An aromatic tyrosine on one helix marks the binding site on the target, the UPF0102 protein FYJ34_10840 from Eubacteriales. A phenylalanine and a methionine lie beside it, with lysines and arginines nearby. The binder is a 67-residue minibinder with three helices. Every structure and every effect on binding described here comes from calculation, and none has been measured experimentally.

Target sequence: MAQKKRQKADTRRQTGKAYEERAAAFLQNRGYTVIERNVFSRIGEIDIVAEEGGYLVFCEVKYRRKGTFGIAAEAVDARKQKKLFYCAMEYLRQKGLQEIPCRFDVVAFDGESVEVYQNAF

Starting binder sequence: EKVFTKEEKNIGKKFFLNNPEKWNEVQKALDKVDEEDKELGYLDEDELDKALNVMIDKMKEFVKENQ

The predicted pose of the binder on its target:
Amino acid sequence: MAQKKRQKADTRRQTGKAYEERAAAFLQNRGYTVIERNVFSRIGEIDIVAEEGGYLVFCEVKYRRKGTFGIAAEAVDARKQKKLFYCAMEYLRQKGLQEIPCRFDVVAFDGESVEVYQNAF
Amino acid sequence: EKVFTKEEKNIGKKFFLNNPEKWNEVQKALDKVDEEDKELGYLDEDELDKALNVMIDKMKEFVKENQ
């Protein structure tokens, strides 16, 4: 039982990395310039930092099993929004990037389908 | 559902970037969470969220005072 749970958790982590790589490629094909990936901060991680349309874009990658329905696929809960805002502020301070407009996008996977939601939160 | 409006995010960004002492207040709140987590031996998500609310409240107060 414990070994099956650990193997399942490891598979999910590897799947998450695969989705993040696919998200970066998807964004690049949509005209984003990917600047950094897996940016660690004191309290969390920004999946992708990119530039698009004159914005510095902080991207959250979400994925779930195919066939799950609803607007909730792109939703980021309030606690995660606070964490991502903090991580973005830390990033901006560390890079000295004070004058560029910023936004938060979500790249959502539903099985093999992928969509980007600009300014999602 | 959204914690911030678009305007609040933009103004809050400028607030924390131009006021390092206010950013330091957020760091102190997070330091307390880190100390508590070490004593507990695990991450307490509720206390982390409370510390992040310090950041949110300071930003929203600034937005309100400067609108």
């Amino acid at each position: 039982m414990a070994q099956k749970k650990r193997q399942k958790a490891d598979t999910r982590r590897q799947t998450g990395k695969a989705y993040e790589e696919r998200a970066a490629a998807f964004l690049q094909n949509r005209g984003y310039t990917v600047i950094e990936r897996n940016v660690f901060s004191r309290i969390g991680e920004i999946d992708i930092v990119a530039e698009e349309g004159g914005y510095l874009v902080f991207c959250e990658v979400k994925y779930r099993r195919k066939g799950t329905f609803g607007i909730a696929a792109e939703a980021v809960d309030a606690r995660k929004q606070k964490k991502l805002f903090y991580c973005a502020m830390e990033y901006l301070r560390q890079k000295g990037l004070q004058e560029i407009p910023c936004r938060f996008d979500v790249v959502a996977f539903d099985g093999e389908s992928v969509e980007v939601y600009q300014n999602a939160f | 559902e959204k914690v911030f409006t678009k305007e609040e995010k933009n103004i809050g960004k400028k607030f924390f970037l131009n006021n390092p002492e206010k950013w330091n207040e957020v760091q102190k709140a997070l330091d307390k969470v880190d100390e508590e987590d070490k004593e507990l031996g695990y991450l307490d998500e509720d206390e982390l969220d409370k510390a992040l609310n310090v950041m949110i409240d300071k930003m929203k107060e600034f937005v309100k005072e400067n609108q």

In the starting model, binder helix 1 runs past target Phe85, Met89 and Leu92, helix 2 meets target Tyr86 and Arg42, and helix 3 faces target Arg79, Lys82 and Lys83. Each design is made from and compared with the parent, the best design up to that point.

## Design 1: L17A

Replacement L17A, in helix 1, leaves predicted binding about the same. The leucine lies against target Leu92, Arg93 and Gln98, whereas alanine reaches only Gln98. The contacts of the longer side chain therefore appear to contribute little, and the starting design remains the parent.

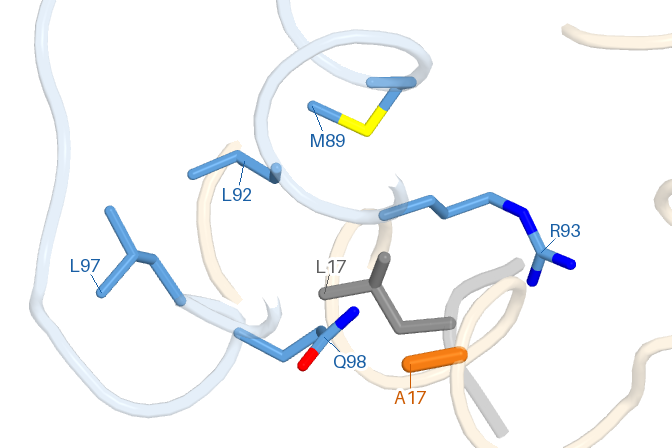
L17A is shown with the old side chain in gray, the new one in orange, and target Met89, Leu92, Arg93, Leu97 and Gln98 in blue. These views use one predicted model apiece and draw its polar contacts as dashes; only those that persist from model to model count as bonds in the text.

## Design 2: K2F

The calculation is indifferent to K2F, in the N-terminal loop. Lysine and phenylalanine both rest against target Phe121, suggesting that a ring offers nothing here beyond the aliphatic stem of lysine. Binder Lys6 also picks up a contact with target Asn119. The replacement is not kept.

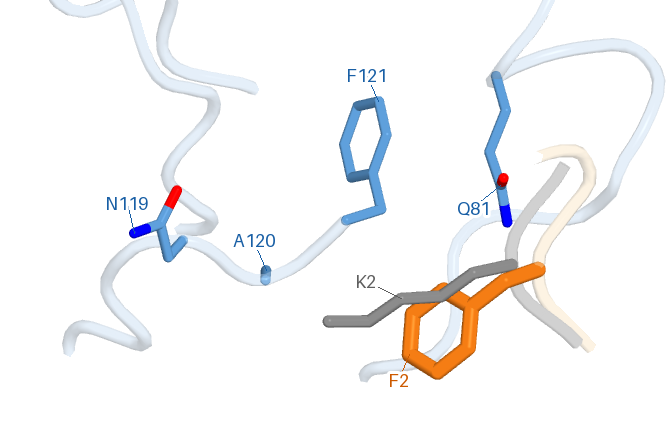
K2F is shown beside target Gln81, Asn119, Ala120 and Phe121.

## Design 3: F16L

F16L, in helix 1, is favored by the calculation. Phe16 engages the target through a backbone hydrogen bond to Arg93, which makes no use of its ring. Leucine instead sets its side chain against target Met89, and binder Leu17 shifts from target Arg93 to the same methionine. Better nonpolar coverage of Met89 plausibly accounts for the gain. This design becomes the parent.

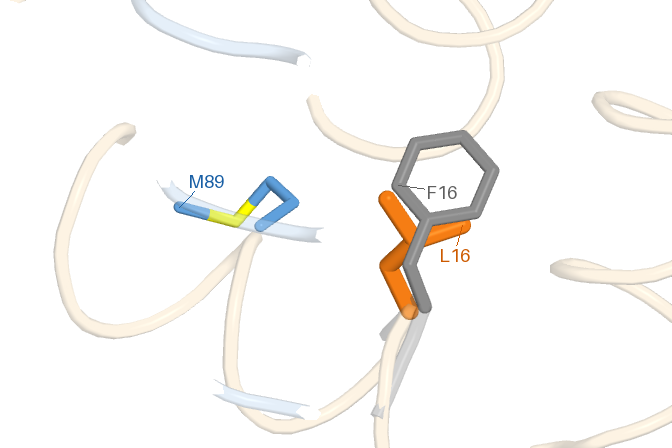
F16L is shown next to target Met89.

## Design 4: D37S and K58F

With D37S in helix 2 and K58F in helix 3, the modelled interface improves. Neither position has a persistent target contact before or after. New contacts arise elsewhere, as binder Phe4, Asn18 and Met55 meet target Lys82, Gln98 and Met89, respectively. The effect may be indirect, through the way the binder helices settle, and it cannot be assigned to either replacement alone. Both are carried forward.

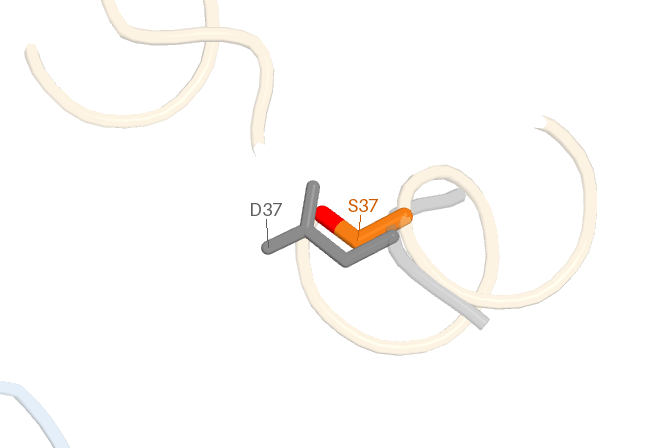
D37S is shown, with no target residue near enough to draw.

## Design 5: E8F

The predicted effect of E8F, in helix 1, is negative. The glutamate only grazes target Phe85, and the new ring finds no lasting partner. Elsewhere, binder Glu1 and Lys2 lose their hydrogen bonds to target Gln81 and Asn119, and binder Lys14 no longer lies against target Glu99. These losses may outweigh additions such as binder Phe4 meeting target Gln81, although the contacts at position 8 itself do not explain the result. Glu8 is retained.

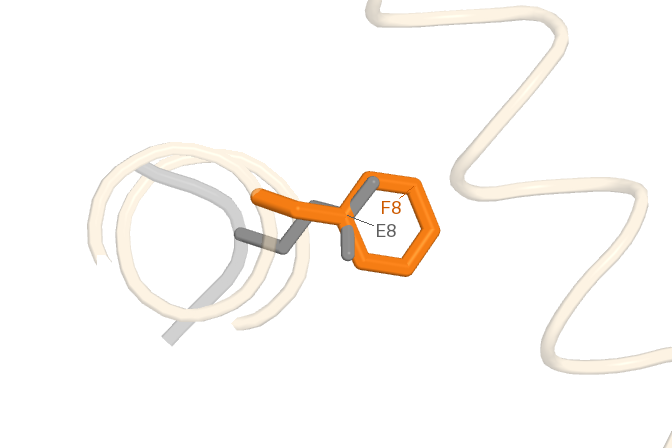
E8F is shown without target residues, as none lies close enough.

## Design 6: K9F

K9F, also in helix 1, is predicted to boost binding. The lysine lies against target Phe85 and Phe104 and donates a hydrogen bond to the backbone of target Phe121. Phenylalanine gives up that bond, keeps the aromatic neighbors and also reaches target Met89 and Cys102. This nonpolar patch between helix and strand probably suits a ring better than a charged side chain, which is costly to shield from water.

Nearby, binder Val3 gains target Phe85 and binder Lys6 forms a hydrogen bond to target Tyr55, while binder Phe4, Leu17 and Met55 give up some packing. This design becomes the parent.

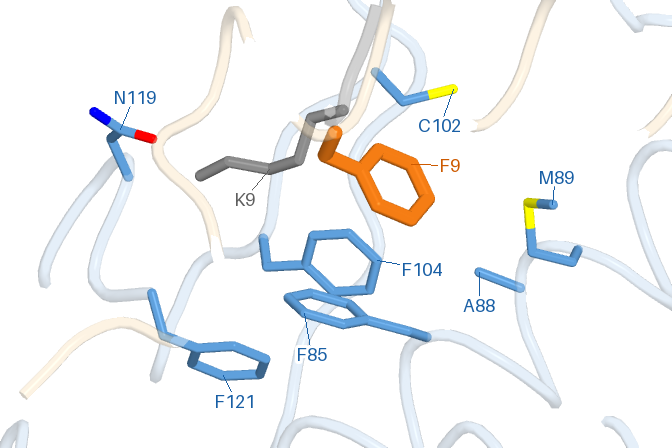
K9F is shown among target residues including Phe85, Met89, Cys102, Phe104 and Phe121.

## Design 7: K14Q

Predicted binding is essentially unchanged by K14Q, in helix 1. The salt bridge to target Glu99 becomes a hydrogen bond, and the side chain still lies along that glutamate. A neutral polar partner seems to serve this target loop as well as a positive one. The parent keeps Lys14.

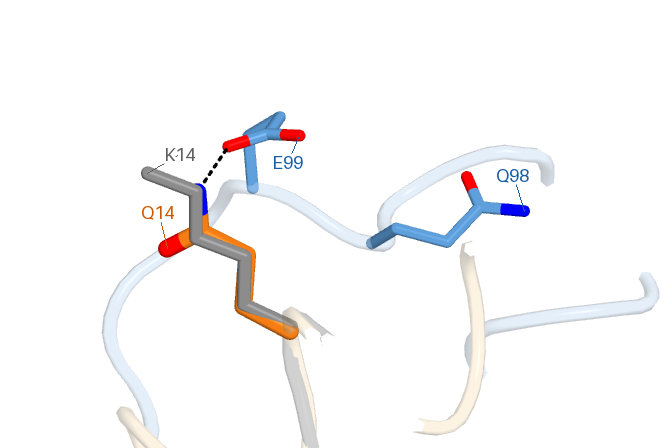
K14Q is shown beside target Gln98 and Glu99.

## Design 8: D46E

D46E, in helix 3, is neither favored nor disfavored by the calculation. Both acids form a salt bridge with target Arg79, whose long, flexible side chain can presumably accommodate the extra methylene. Asp46 stays.

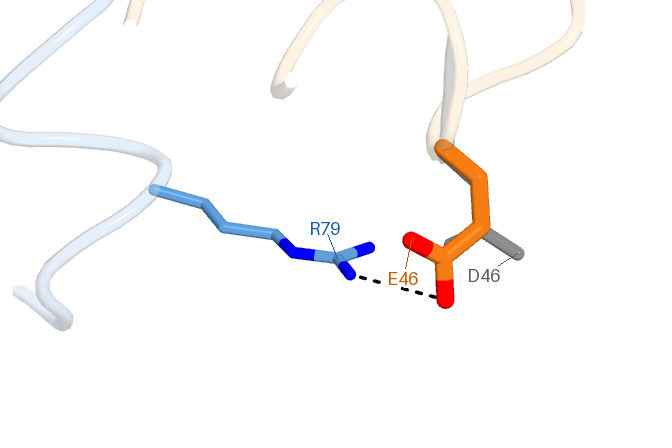
D46E is shown opposite target Arg79.

## Design 9: E45K and D46E

Combining E45K with D46E in helix 3 has a neutral predicted effect. Glu46 again pairs with target Arg79, but the charge reversal at position 45 removes the salt bridge to target Lys83 and leaves a lysine that merely brushes Arg79. Binder Leu48 gains a contact with target Ile43. The lost ion pair is either worth little or offset by that packing. Neither replacement is adopted.

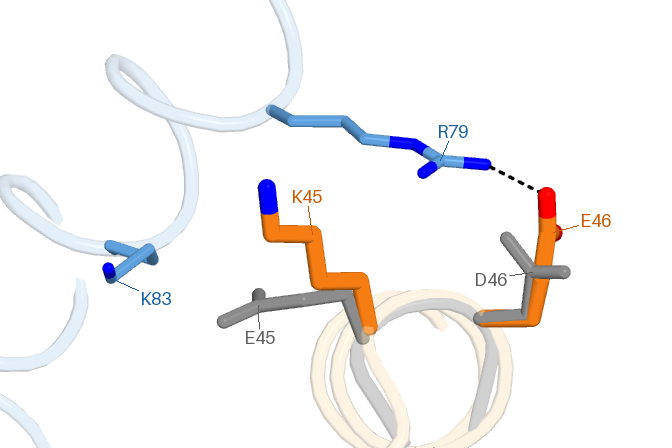
E45K and D46E are shown with target Arg79 and Lys83.

## Design 10: L30E

With L30E, in helix 2, the modelled interface neither improves nor deteriorates. Leucine touches target Arg42, Ile43 and Tyr86. Glutamate keeps Ile43 and Tyr86, probably through its methylene groups, and forms no salt bridge with Arg42. Binder Gln27 loses its hydrogen bond to Arg42 and binder Leu52 loses Ile43, at no evident cost. Leu30 is retained.

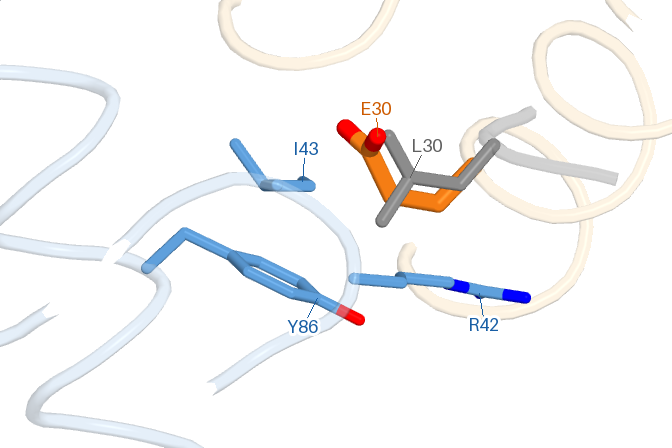
L30E is shown with target Arg42, Ile43 and Tyr86.

## Design 11: F4L

F4L, in the N-terminal loop, makes no appreciable difference to predicted binding. Either side chain sits against target Phe85, so this contact appears not to require an aromatic partner. Binder Phe9 and Leu17 additionally reach target Leu92. The parent is unchanged.

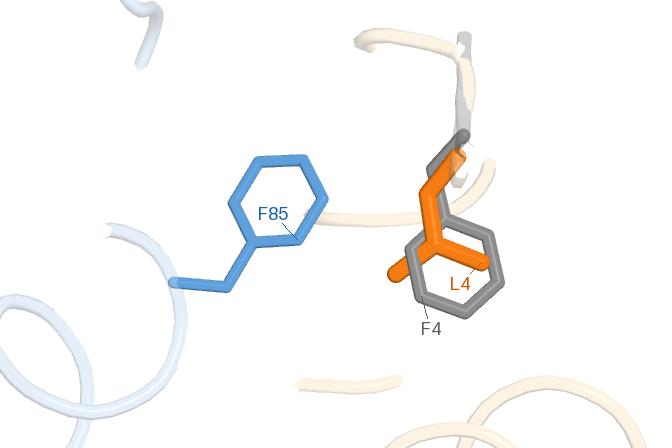
F4L is shown next to target Phe85.

## Design 12: L48V

The calculation places L48V, in helix 3, level with the parent. Leucine has only glancing contact with target Ile43 and Lys83, and valine with Lys83 alone. A residue so marginal to the interface presumably has little to lose by being shortened. Leu48 stays.

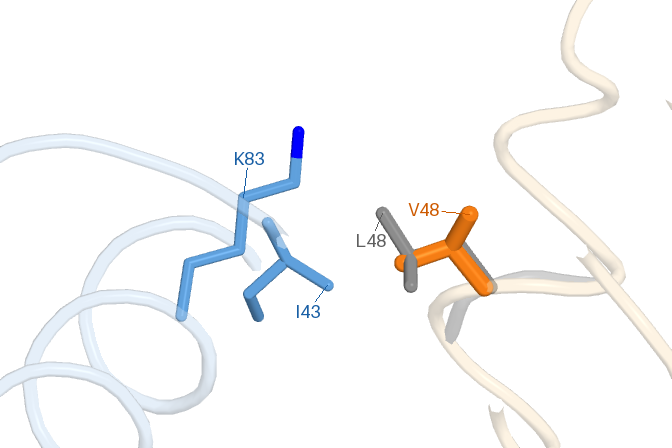
L48V is shown near target Ile43 and Lys83.

## Design 13: D31K

D31K, in helix 2, is predicted neither to boost nor to diminish binding. The aspartate forms a salt bridge with target Arg42, whereas lysine holds no consistent target contact. Binder Leu30 also loses Arg42 and binder Trp23 loses target Glu90, while binder Leu48 gains target Ile43. Binder Asp34 still pairs with Arg42, which may make the acid at position 31 dispensable. The replacement is not carried forward.

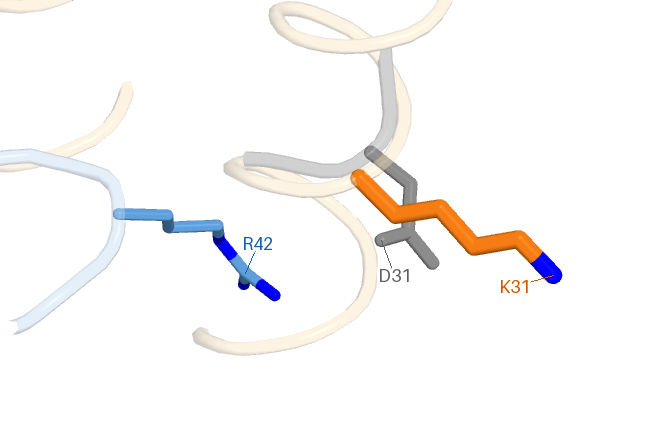
D31K is shown with target Arg42.

## Design 14: V3I

The predicted effect of V3I, in the N-terminal loop, is negligible. Isoleucine reproduces the contacts of valine with target Ala78, Gln81, Lys82 and Phe85, including the backbone hydrogen bond to Gln81. Both residues are β-branched, and the added carbon finds no new partner. Val3 is kept.

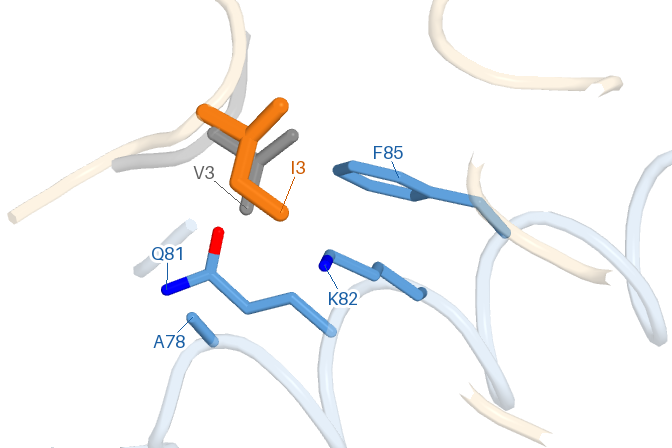
V3I is shown among target Ala78, Gln81, Lys82 and Phe85.

## Design 15: E47L and F58Y

Together, E47L and F58Y in helix 3 leave computed binding about where it was. Neither position engages the target steadily in either design, which is consistent with the lack of response to removing a charge and adding a hydroxyl. The parent stands.

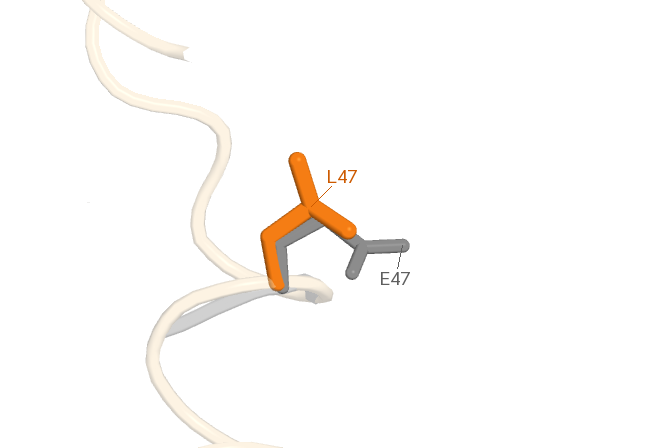
E47L is shown, with no target residue within drawing range.

## Design 16: L17K and Q27K

L17K in helix 1 and Q27K in helix 2 give no clear change in predicted binding. Leu17 contacts target Met89, Arg93 and Gln98, while Lys17 only skims Gln98 and Glu99. Gln27 forms hydrogen bonds to target Arg42 and Tyr86; Lys27 loses them and brings a positive charge near Arg93.

These apparent liabilities may be balanced elsewhere, since binder Lys13 gains target Gln98 and Cys102 and binder Phe15 comes to rest on target Met89. The separate effects are unresolved, and neither replacement is kept.

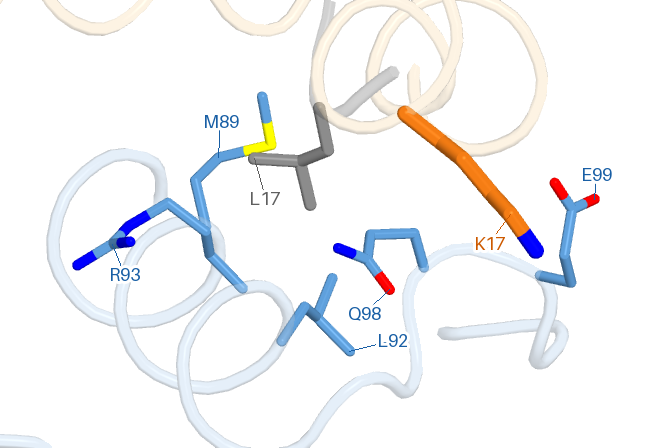
L17K is shown with target Met89, Leu92, Arg93, Gln98 and Glu99.

## Design 17: D46N

The modelled interface fares about as well with D46N, in helix 3, as without it. The amide replaces the salt bridge to target Arg79 with a hydrogen bond. Taken with D46E, this suggests that neither the exact length nor the charge is critical here. Asp46 remains.

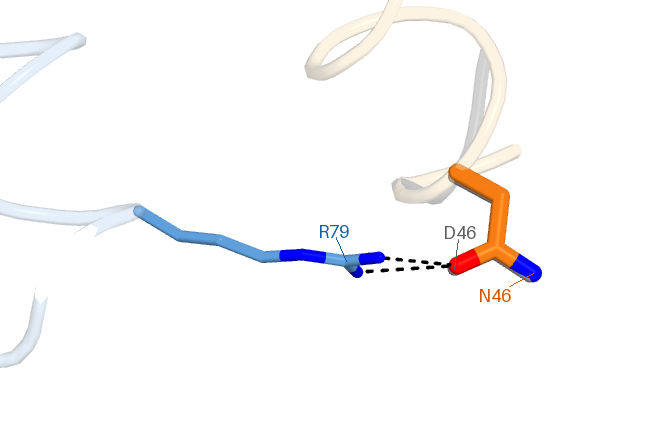
D46N is shown opposite target Arg79.

## The best design

Design 6 is the best overall. It carries K9F, F16L, D37S and K58F, and its predicted binding is far better than that of the starting design, with an interface that is modelled confidently.

Final binder sequence: EKVFTKEEFNIGKKFLLNNPEKWNEVQKALDKVDEESKELGYLDEDELDKALNVMIDFMKEFVKENQ

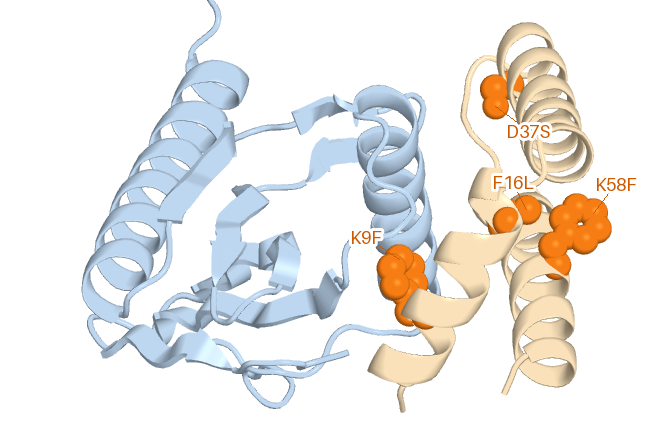
The whole final complex is shown with the target in pale blue, the binder in pale orange, and the side chains that differ from the start as orange spheres.

## What the target wants from a binder

The predictions favor nonpolar coverage of the patch formed by target Phe85, Met89, Cys102 and Phe104. The clearest preferences are for phenylalanine over lysine at binder position 9 and for leucine over phenylalanine at position 16, so fit seems to matter more than size. Ser37 and Phe58 are favored as a pair, without direct target contact.

Binder Trp23, Val26, Leu30, Leu52 and Met55 surround target Tyr86, although only Leu30 is varied here, and it tolerates glutamate. In the binder's N-terminal loop, valine or isoleucine at position 3 and phenylalanine or leucine at position 4 cover target Phe85 about equally well.

Around this center, binder Asp31 and Asp34 pair with target Arg42, binder Glu45, Asp46 and Asp49 meet the basic stretch of target Arg79, Lys82 and Lys83, and binder Lys14 pairs with target Glu99. The salt bridge at binder position 14, 31, 45 or 46 can be lost with little predicted effect, but their joint removal is untested. The replacement to avoid is E8F, which adds a ring with no steady partner on the target. Overall, the calculation favors hydrophobic side chains that reach the nonpolar patch from helix 1 and allows considerable latitude at the polar rim.